Interviewer: An aspartate stands out on this target, in a loop just past a helix, where it meets an arginine of the starting nanobody. The target is a winged helix-turn-helix transcriptional regulator from Parabacteroides.

Target sequence: MNDSELRDKDVDAVRYLGKRYIKFPWAIINRMLDANQRERRLGFVHMVLFVSSNFMDGKSVVNGKVNVCDTGEFVSTYEDLAALLDLSTSTLRRCVQELREAGLVDIDRASDASRFHVNGYEAFMRGTETGTFPQNSPGKNHHSAEKLKEEELRRFGDQKPRTDLLD

Starting nanobody: EVQLVESGGGLVQPGGSLRLSCVGSGRIDIIRTMGWYRQAPGQEPEFLARIYRSGRIDYADSVKGRFTISRDLAKSTVYLQMDYLKPEDTAVYYCNALILGPEGHAWGQGTQVTVSS

Here is the predicted structure of the unmutated complex.
Amino acid sequence: MNDSELRDKDVDAVRYLGKRYIKFPWAIINRMLDANQRERRLGFVHMVLFVSSNFMDGKSVVNGKVNVCDTGEFVSTYEDLAALLDLSTSTLRRCVQELREAGLVDIDRASDASRFHVNGYEAFMRGTETGTFPQNSPGKNHHSAEKLKEEELRRFGDQKPRTDLLD
Amino acid sequence: EVQLVESGGGLVQPGGSLRLSCVGSGRIDIIRTMGWYRQAPGQEPEFLARIYRSGRIDYADSVKGRFTISRDLAKSTVYLQMDYLKPEDTAVYYCNALILGPEGHAWGQGTQVTVSS
Repeated sequence: MNDSELRDKDVDAVRYLGKRYIKFPWAIINRMLDANQRERRLGFVHMVLFVSSNFMDGKSVVNGKVNVCDTGEFVSTYEDLAALLDLSTSTLRRCVQELREAGLVDIDRASDASRFHVNGYEAFMRGTETGTFPQNSPGKNHHSAEKLKEEELRRFGDQKPRTDLLD
Repeated sequence: EVQLVESGGGLVQPGGSLRLSCVGSGRIDIIRTMGWYRQAPGQEPEFLARIYRSGRIDYADSVKGRFTISRDLAKSTVYLQMDYLKPEDTAVYYCNALILGPEGHAWGQGTQVTVSS
């Protein structure tokens, strides 16, 4: 690409935007833009769960405990998830229940945390029109994440800070 | 990969002040909060303060009024001003970021603060 193809304002905009992107469902974007506030909130909760889900099978460390965190799963406390969304924990629990009742999210118990399953995640990410590499491209971030999880466990062991104490 | 590096710890007398700094680097675009925790020997870690992307701030009751969190967005840096320090504030202080993605958190290496005469 030669310099005549980029305007100064495009260079500044790209510096702000960065180069990273994600594959993401339009259905969730549309909900985040709904005229109804309750629908928008459900869309934002669903979005954070989707973008925070592991893209391959693995593990997660929460409060010093190692948990299974496979494809389409996110392990977190409700307090951390509420903080990601800037919601109260009671509002978040209601939103999660509504998503669960709609069949969009399932939840099971993890060690001192919840494991959220984003239903349809793997099937959506395997959809190929948008240029993803679902089953054949384990990300470099997987190795970095495991190194960070190992360092976190080494530093804190079972006594990591409890984020659920914010309230 | 979010990297956090703390500085500013040290030895201070009771009633004194310290200012901690934490510089973030790498994937700073996925950071939703930056904040501080501490852990004293033999105790569970304790949340102290956090600043949200919006600028909203939360403090733990134990430090409200004595500790002040602030940030410099241009430097990707968060600060913890600690005033009227007491011996019970002695701990390792950790910078923390709540991040989008399956890791959930990023942590600094910790900086020791010791309050004694």

How do the two fit together?

Designer: Every structure and every change in affinity here is a computed estimate, not a measurement. Numbering each chain sequentially, that pair is target D86 and binder R56. The nanobody's CDR3 lies against the helix carrying target D80, A83 and L84, and its framework reaches target F156 and P161. The starting design is our first reference.

Interviewer: The first round combines L98T, G101L and E103M in CDR3. What do those positions touch?

Designer: L98 rests on target D80, A83 and L84, the G101 backbone hydrogen-bonds to target S52, and E103 has no steady partner. Predicted affinity falls. The variant has no reliable pose, so the cause is unclear.

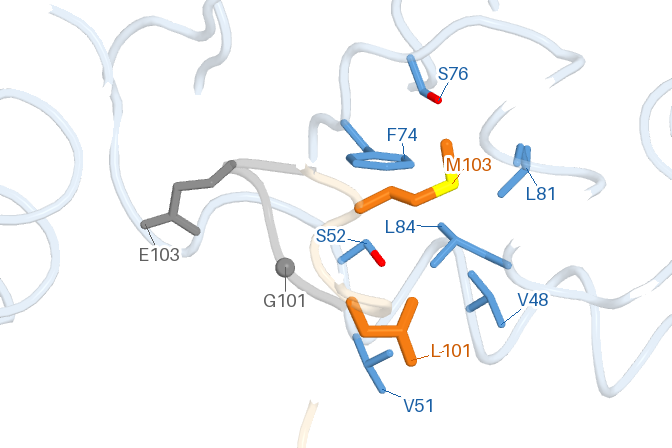
E103M and G101L are overlaid on the earlier pose near target V51, S52 and F74, with old side chains gray, new ones orange and target residues blue. These views use one predicted model apiece and draw its polar contacts as dashes; some don't hold up in repeat predictions, and the text doesn't count them.

Interviewer: What about R32S with L98Y?

Designer: R32, in CDR1, lies against target L84 and hydrogen-bonds to its backbone, beside L98. Predicted affinity falls sharply, again without a dependable pose. Both mutations alter the cover over L84, but neither can be singled out.

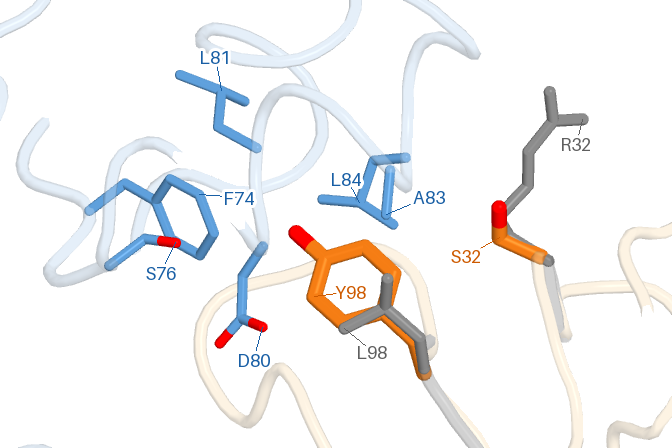
L98Y and R32S are overlaid on the earlier pose beside target D80, A83 and L84.

Interviewer: And L98V with G101L?

Designer: These change the same helix contact and the glycine at target S52. The fall in predicted affinity is large, and the pose uncertain. Valine may be too short, or leucine too bulky.

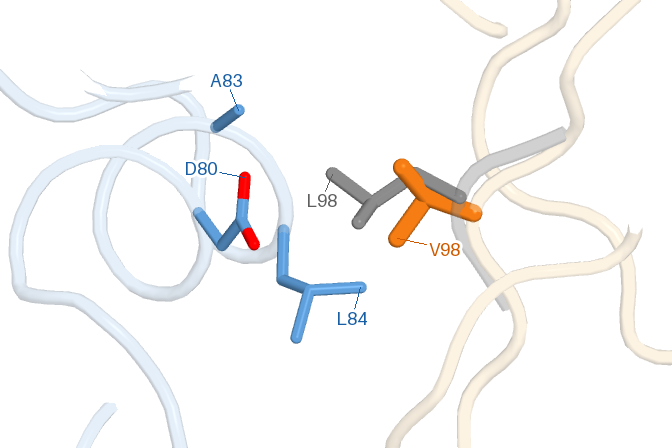
L98V is overlaid on the earlier pose near target D80, A83 and L84.

Interviewer: T33A alone?

Designer: T33, in CDR1, has no steady target contact, yet predicted affinity falls steeply. No convincing pose emerges, and the contacts don't explain it.

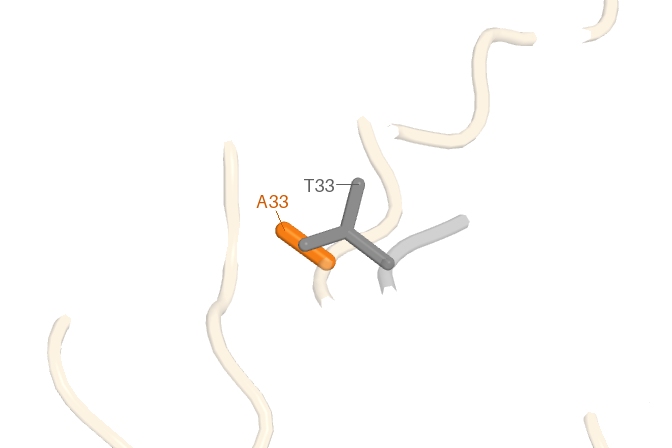
T33A is shown with no target residue close enough to draw.

Interviewer: Next come R32A, Y52R and L100I.

Designer: R32 holds target L84, Y52 in CDR2 rests on A83, and L100 in CDR3 meets V48. Predicted affinity rises greatly, and this becomes the reference. In a shifted pose, R52 keeps the A83 contact, forms a salt bridge with D86 and hydrogen-bonds to the L87 backbone. A32 still touches L84, while I100 only grazes V51 and L84. Binder R50 gains a salt bridge to target D80, both R50 and T33 meet A83, and binder R27 leaves the like-charged target R20. Better charge pairing is a plausible reason, though the mutations share the credit.

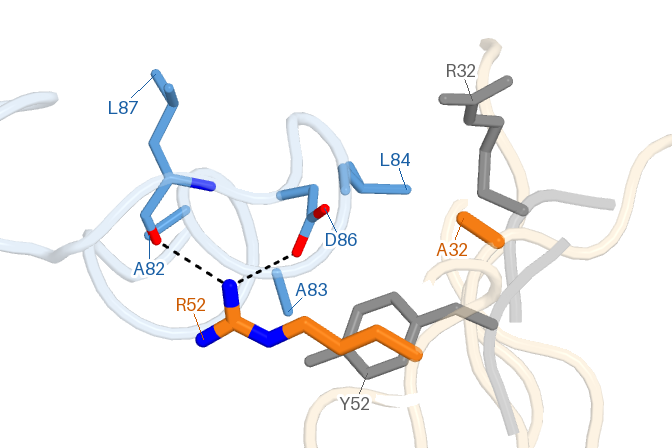
Y52R and R32A are shown with target A83, L84, D86 and L87.

Interviewer: From there, I99L and P102Q?

Designer: In CDR3, I99 brushes target L84, and P102 sits against S52 and A145. Predicted affinity falls a long way. L99 stays marginal, while Q102 hydrogen-bonds to target S60 and the S52 and E73 backbones. But the pose moves and binder R50 loses D80 and A83, which may outweigh those bonds.

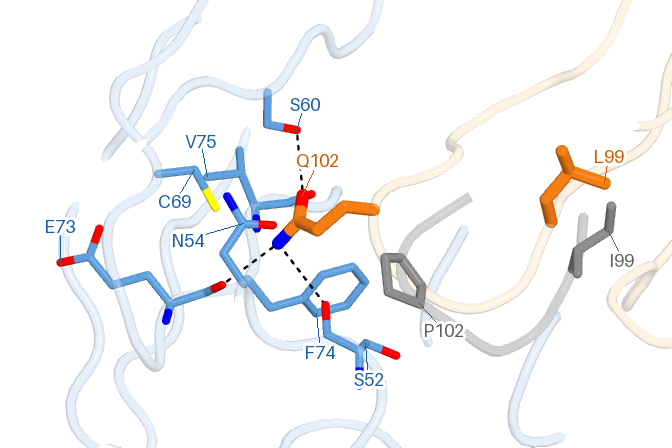
P102Q and I99L are shown with target S52, S60, E73 and F74.

Interviewer: How do T33Y and S54T fare?

Designer: T33 now rests on target A83, and S54 in CDR2 hydrogen-bonds to D86. There is a large fall in predicted affinity, with no trustworthy pose. The added bulk might crowd the helix end.

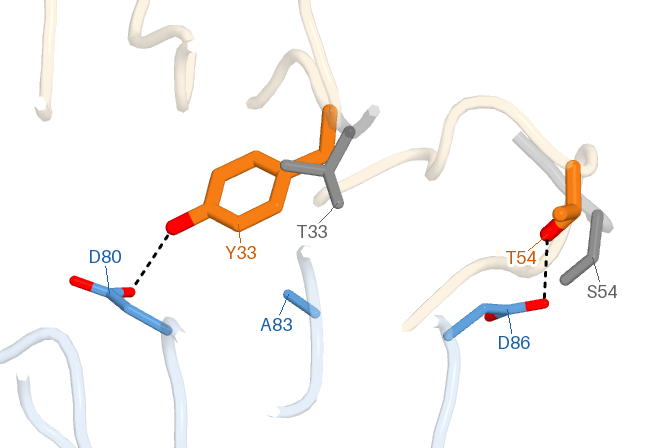
T33Y and S54T are shown near target D80, A83 and D86.

Interviewer: G101R by itself?

Designer: In this reference G101 lightly touches target V51 and S52. Predicted affinity falls heavily. The arginine only skims V51, the pose shifts, and binder E103 ends up near target D80, negative against negative. The loop probably accommodates glycine more easily.

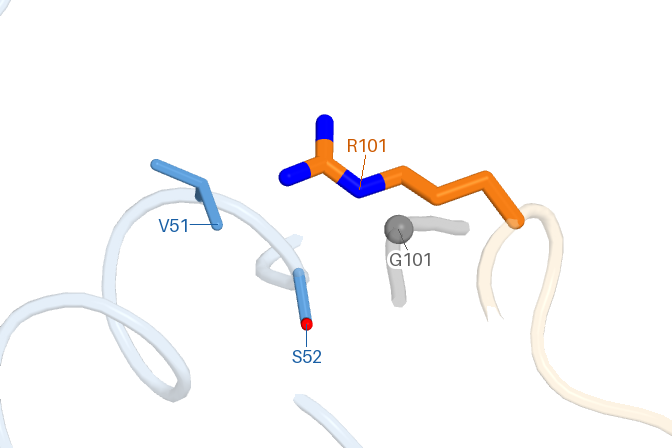
G101R is shown beside target V51 and S52.

Interviewer: And R50K, in CDR2?

Designer: R50 pairs with target D80 and lies on A83. Predicted affinity falls sharply. Lysine pairs with E79 instead, and binder T33 also loses A83. Charge alone seems insufficient: arginine's reach and flat, multiply hydrogen-bonding tip may suit D80 better.

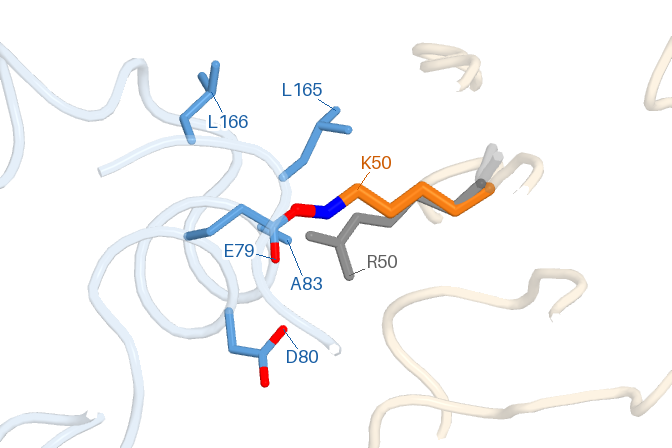
R50K is shown with target E79, D80 and A83.

Interviewer: What of R27K, R56P and D58Q?

Designer: R27 in CDR1 and D58 in CDR2 lack steady contacts, and R56 now just brushes target D86, L87 and S88. Predicted affinity falls. None of the replacements engages the target. Binder R50 loses A83, and T33 trades packing there for a hydrogen bond to its backbone. Proline may distort CDR2, but that isn't isolated.

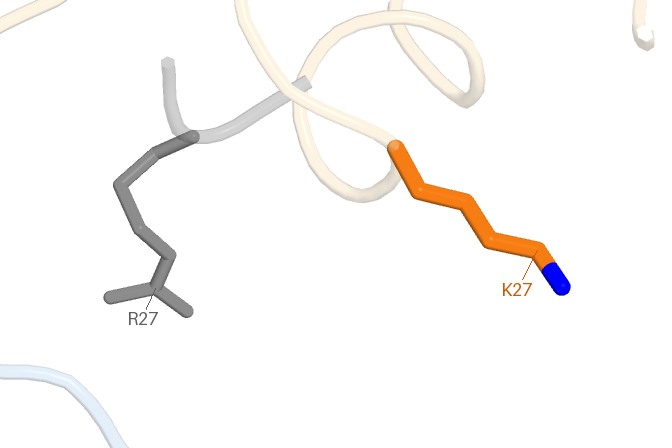
R27K is shown with the old binder overlaid on the new pose and no target residue close enough to draw.

Interviewer: R56L with E103I?

Designer: R56 has those light contacts, while E103 forms a salt bridge with target R20 and meets A145 and L148. Down goes predicted affinity, by a wide margin. L56 grazes D86, I103 moves to S52, F74 and L84, and binder R52 packs less against D86 in the shifted pose. The new hydrophobic contacts may not repay the lost charge pair.

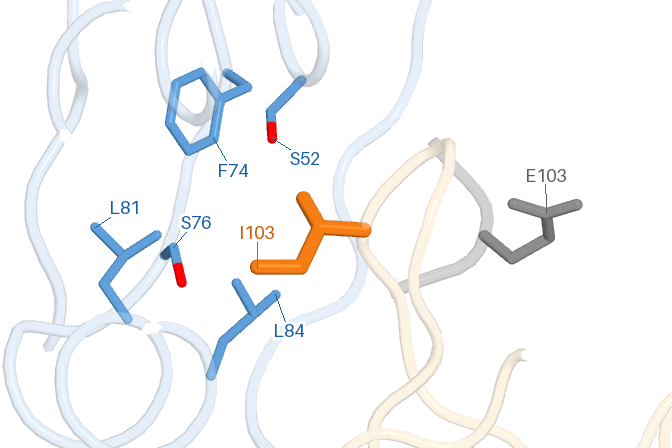
E103I is shown near target S52, F74 and L84, with the old binder overlaid on the new pose.

Interviewer: I99Q and P102N?

Designer: Again, I99 is at the edge of target L84, with P102 on S52 and A145. Predicted affinity falls far. Q99 remains peripheral, N102 only skims S52, S53 and N54, and binder R50 loses A83. Proline may help shape CDR3, though both its replacements come with a mutation at 99.

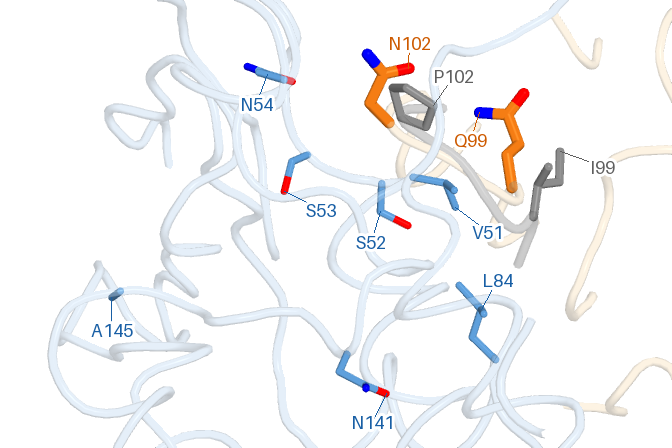
P102N and I99Q are shown with target S52, S53, N54 and L84.

Interviewer: What does G104S do?

Designer: G104, in CDR3, has no steady partner. Predicted affinity rises, making this the reference. Serine settles against target F74, and binder I100 now reaches V48. A small side chain may fill a gap and steady the loop.

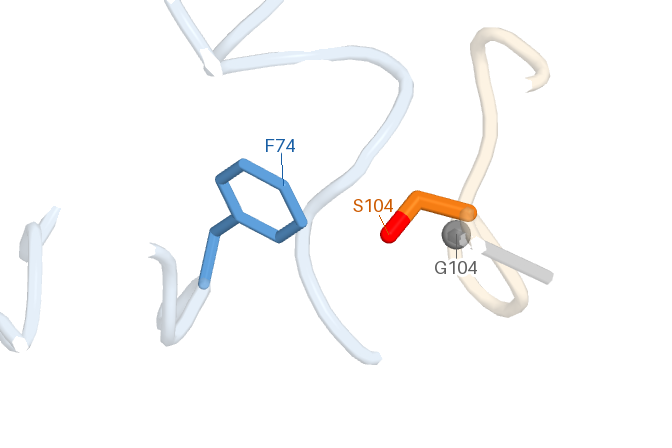
G104S is shown beside target F74.

Interviewer: Then R52L and I99L?

Designer: R52 engages target A83, D86 and the L87 backbone, and I99 brushes L84. Predicted affinity falls steeply. L99 changes little, and L52 touches D86 but cannot pair with its charge. Binder R56 takes over that salt bridge, yet the pose shifts, with R50 losing its bridge to D80 and I100 leaving V48. Arginine at 52 probably helps position the whole interface.

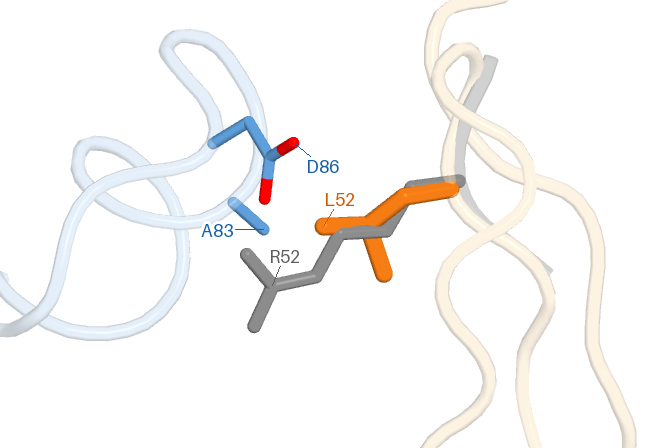
R52L is shown with target A83 and D86, with the old binder overlaid on the new pose.

Interviewer: R56Y, I99T and G101V?

Designer: R56 and I99 have only glancing contacts, and the G101 backbone bonds to target S52. The result is a large fall in predicted affinity. Y56 and T99 stay marginal. V101 rests on V51 without that bond, and the pose shifts: binder I100 and S104 lose V48 and F74, and E103 again approaches target D80. This fits a preference for glycine at 101.

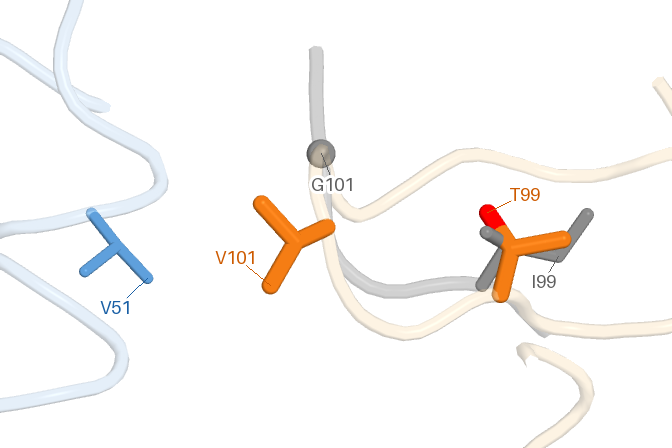
G101V and I99T are shown near target V51, with the old binder overlaid on the new pose.

Interviewer: And T33A with A106Q?

Designer: T33 rests on target A83, and A106 in CDR3 has no steady contact. Predicted affinity rises, and both are kept. Neither new residue holds the target, but binder Q39 and R52 gain hydrogen bonds to the Q159 and A82 backbones respectively, while L98 loses D80 and S104 loses F74. The benefit looks indirect. Since T33A alone does badly in the starting design, its effect may depend on context, or A106Q may compensate.

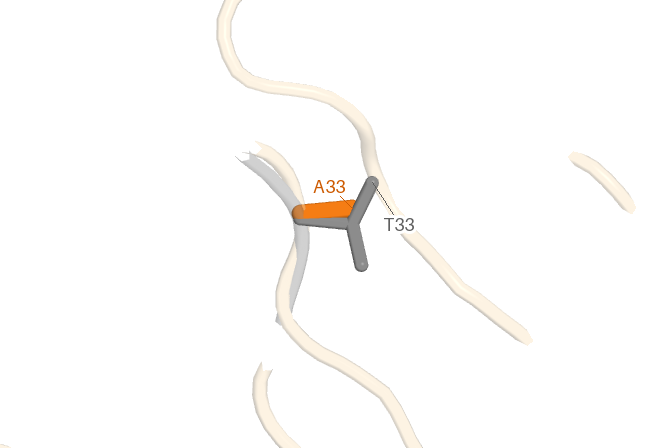
T33A is shown with the old binder overlaid on the new pose and no target residue close enough to draw.

Interviewer: Which design is best overall?

Designer: This one, carrying R32A, T33A, Y52R, L100I, G104S and A106Q. Its predicted affinity is far above the start's, and its interface is modelled with confidence.

Final sequence: EVQLVESGGGLVQPGGSLRLSCVGSGRIDIIAAMGWYRQAPGQEPEFLARIRRSGRIDYADSVKGRFTISRDLAKSTVYLQMDYLKPEDTAVYYCNALIIGPESHQWGQGTQVTVSS

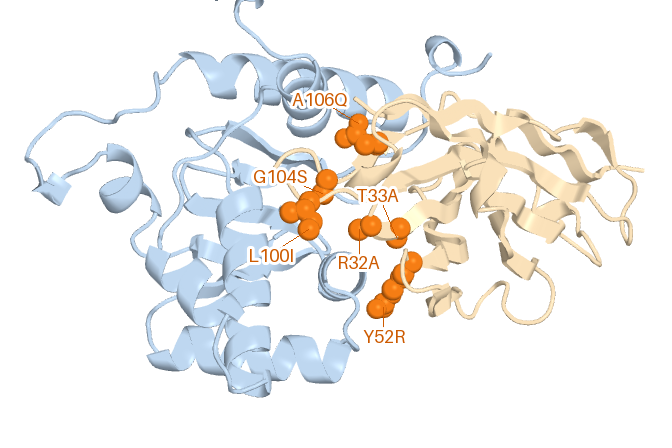
The final complex is shown with the target pale blue, the binder pale orange and side chains that differ from the start as orange spheres.

Interviewer: So what does this target want from a binder?

Designer: The predictions favor arginines at binder 50 and 52, facing target D80 and D86, backed by hydrogen bonds from H105 and S54 respectively. They favor aliphatic side chains on the hydrophobic patches, A32 and L98 on target L84 and I100 on V48, with G101 and P102 against S52 and a small serine at 104. In the framework, W107 covers target F156, E44 pairs with K65 and Q39 bonds to the Q159 backbone, though no round varies these. They argue against lysine at 50, larger residues at 101 and, less firmly, replacing L98, P102 or E103. New contacts are unlikely to help if they pull the arginines away from their aspartates.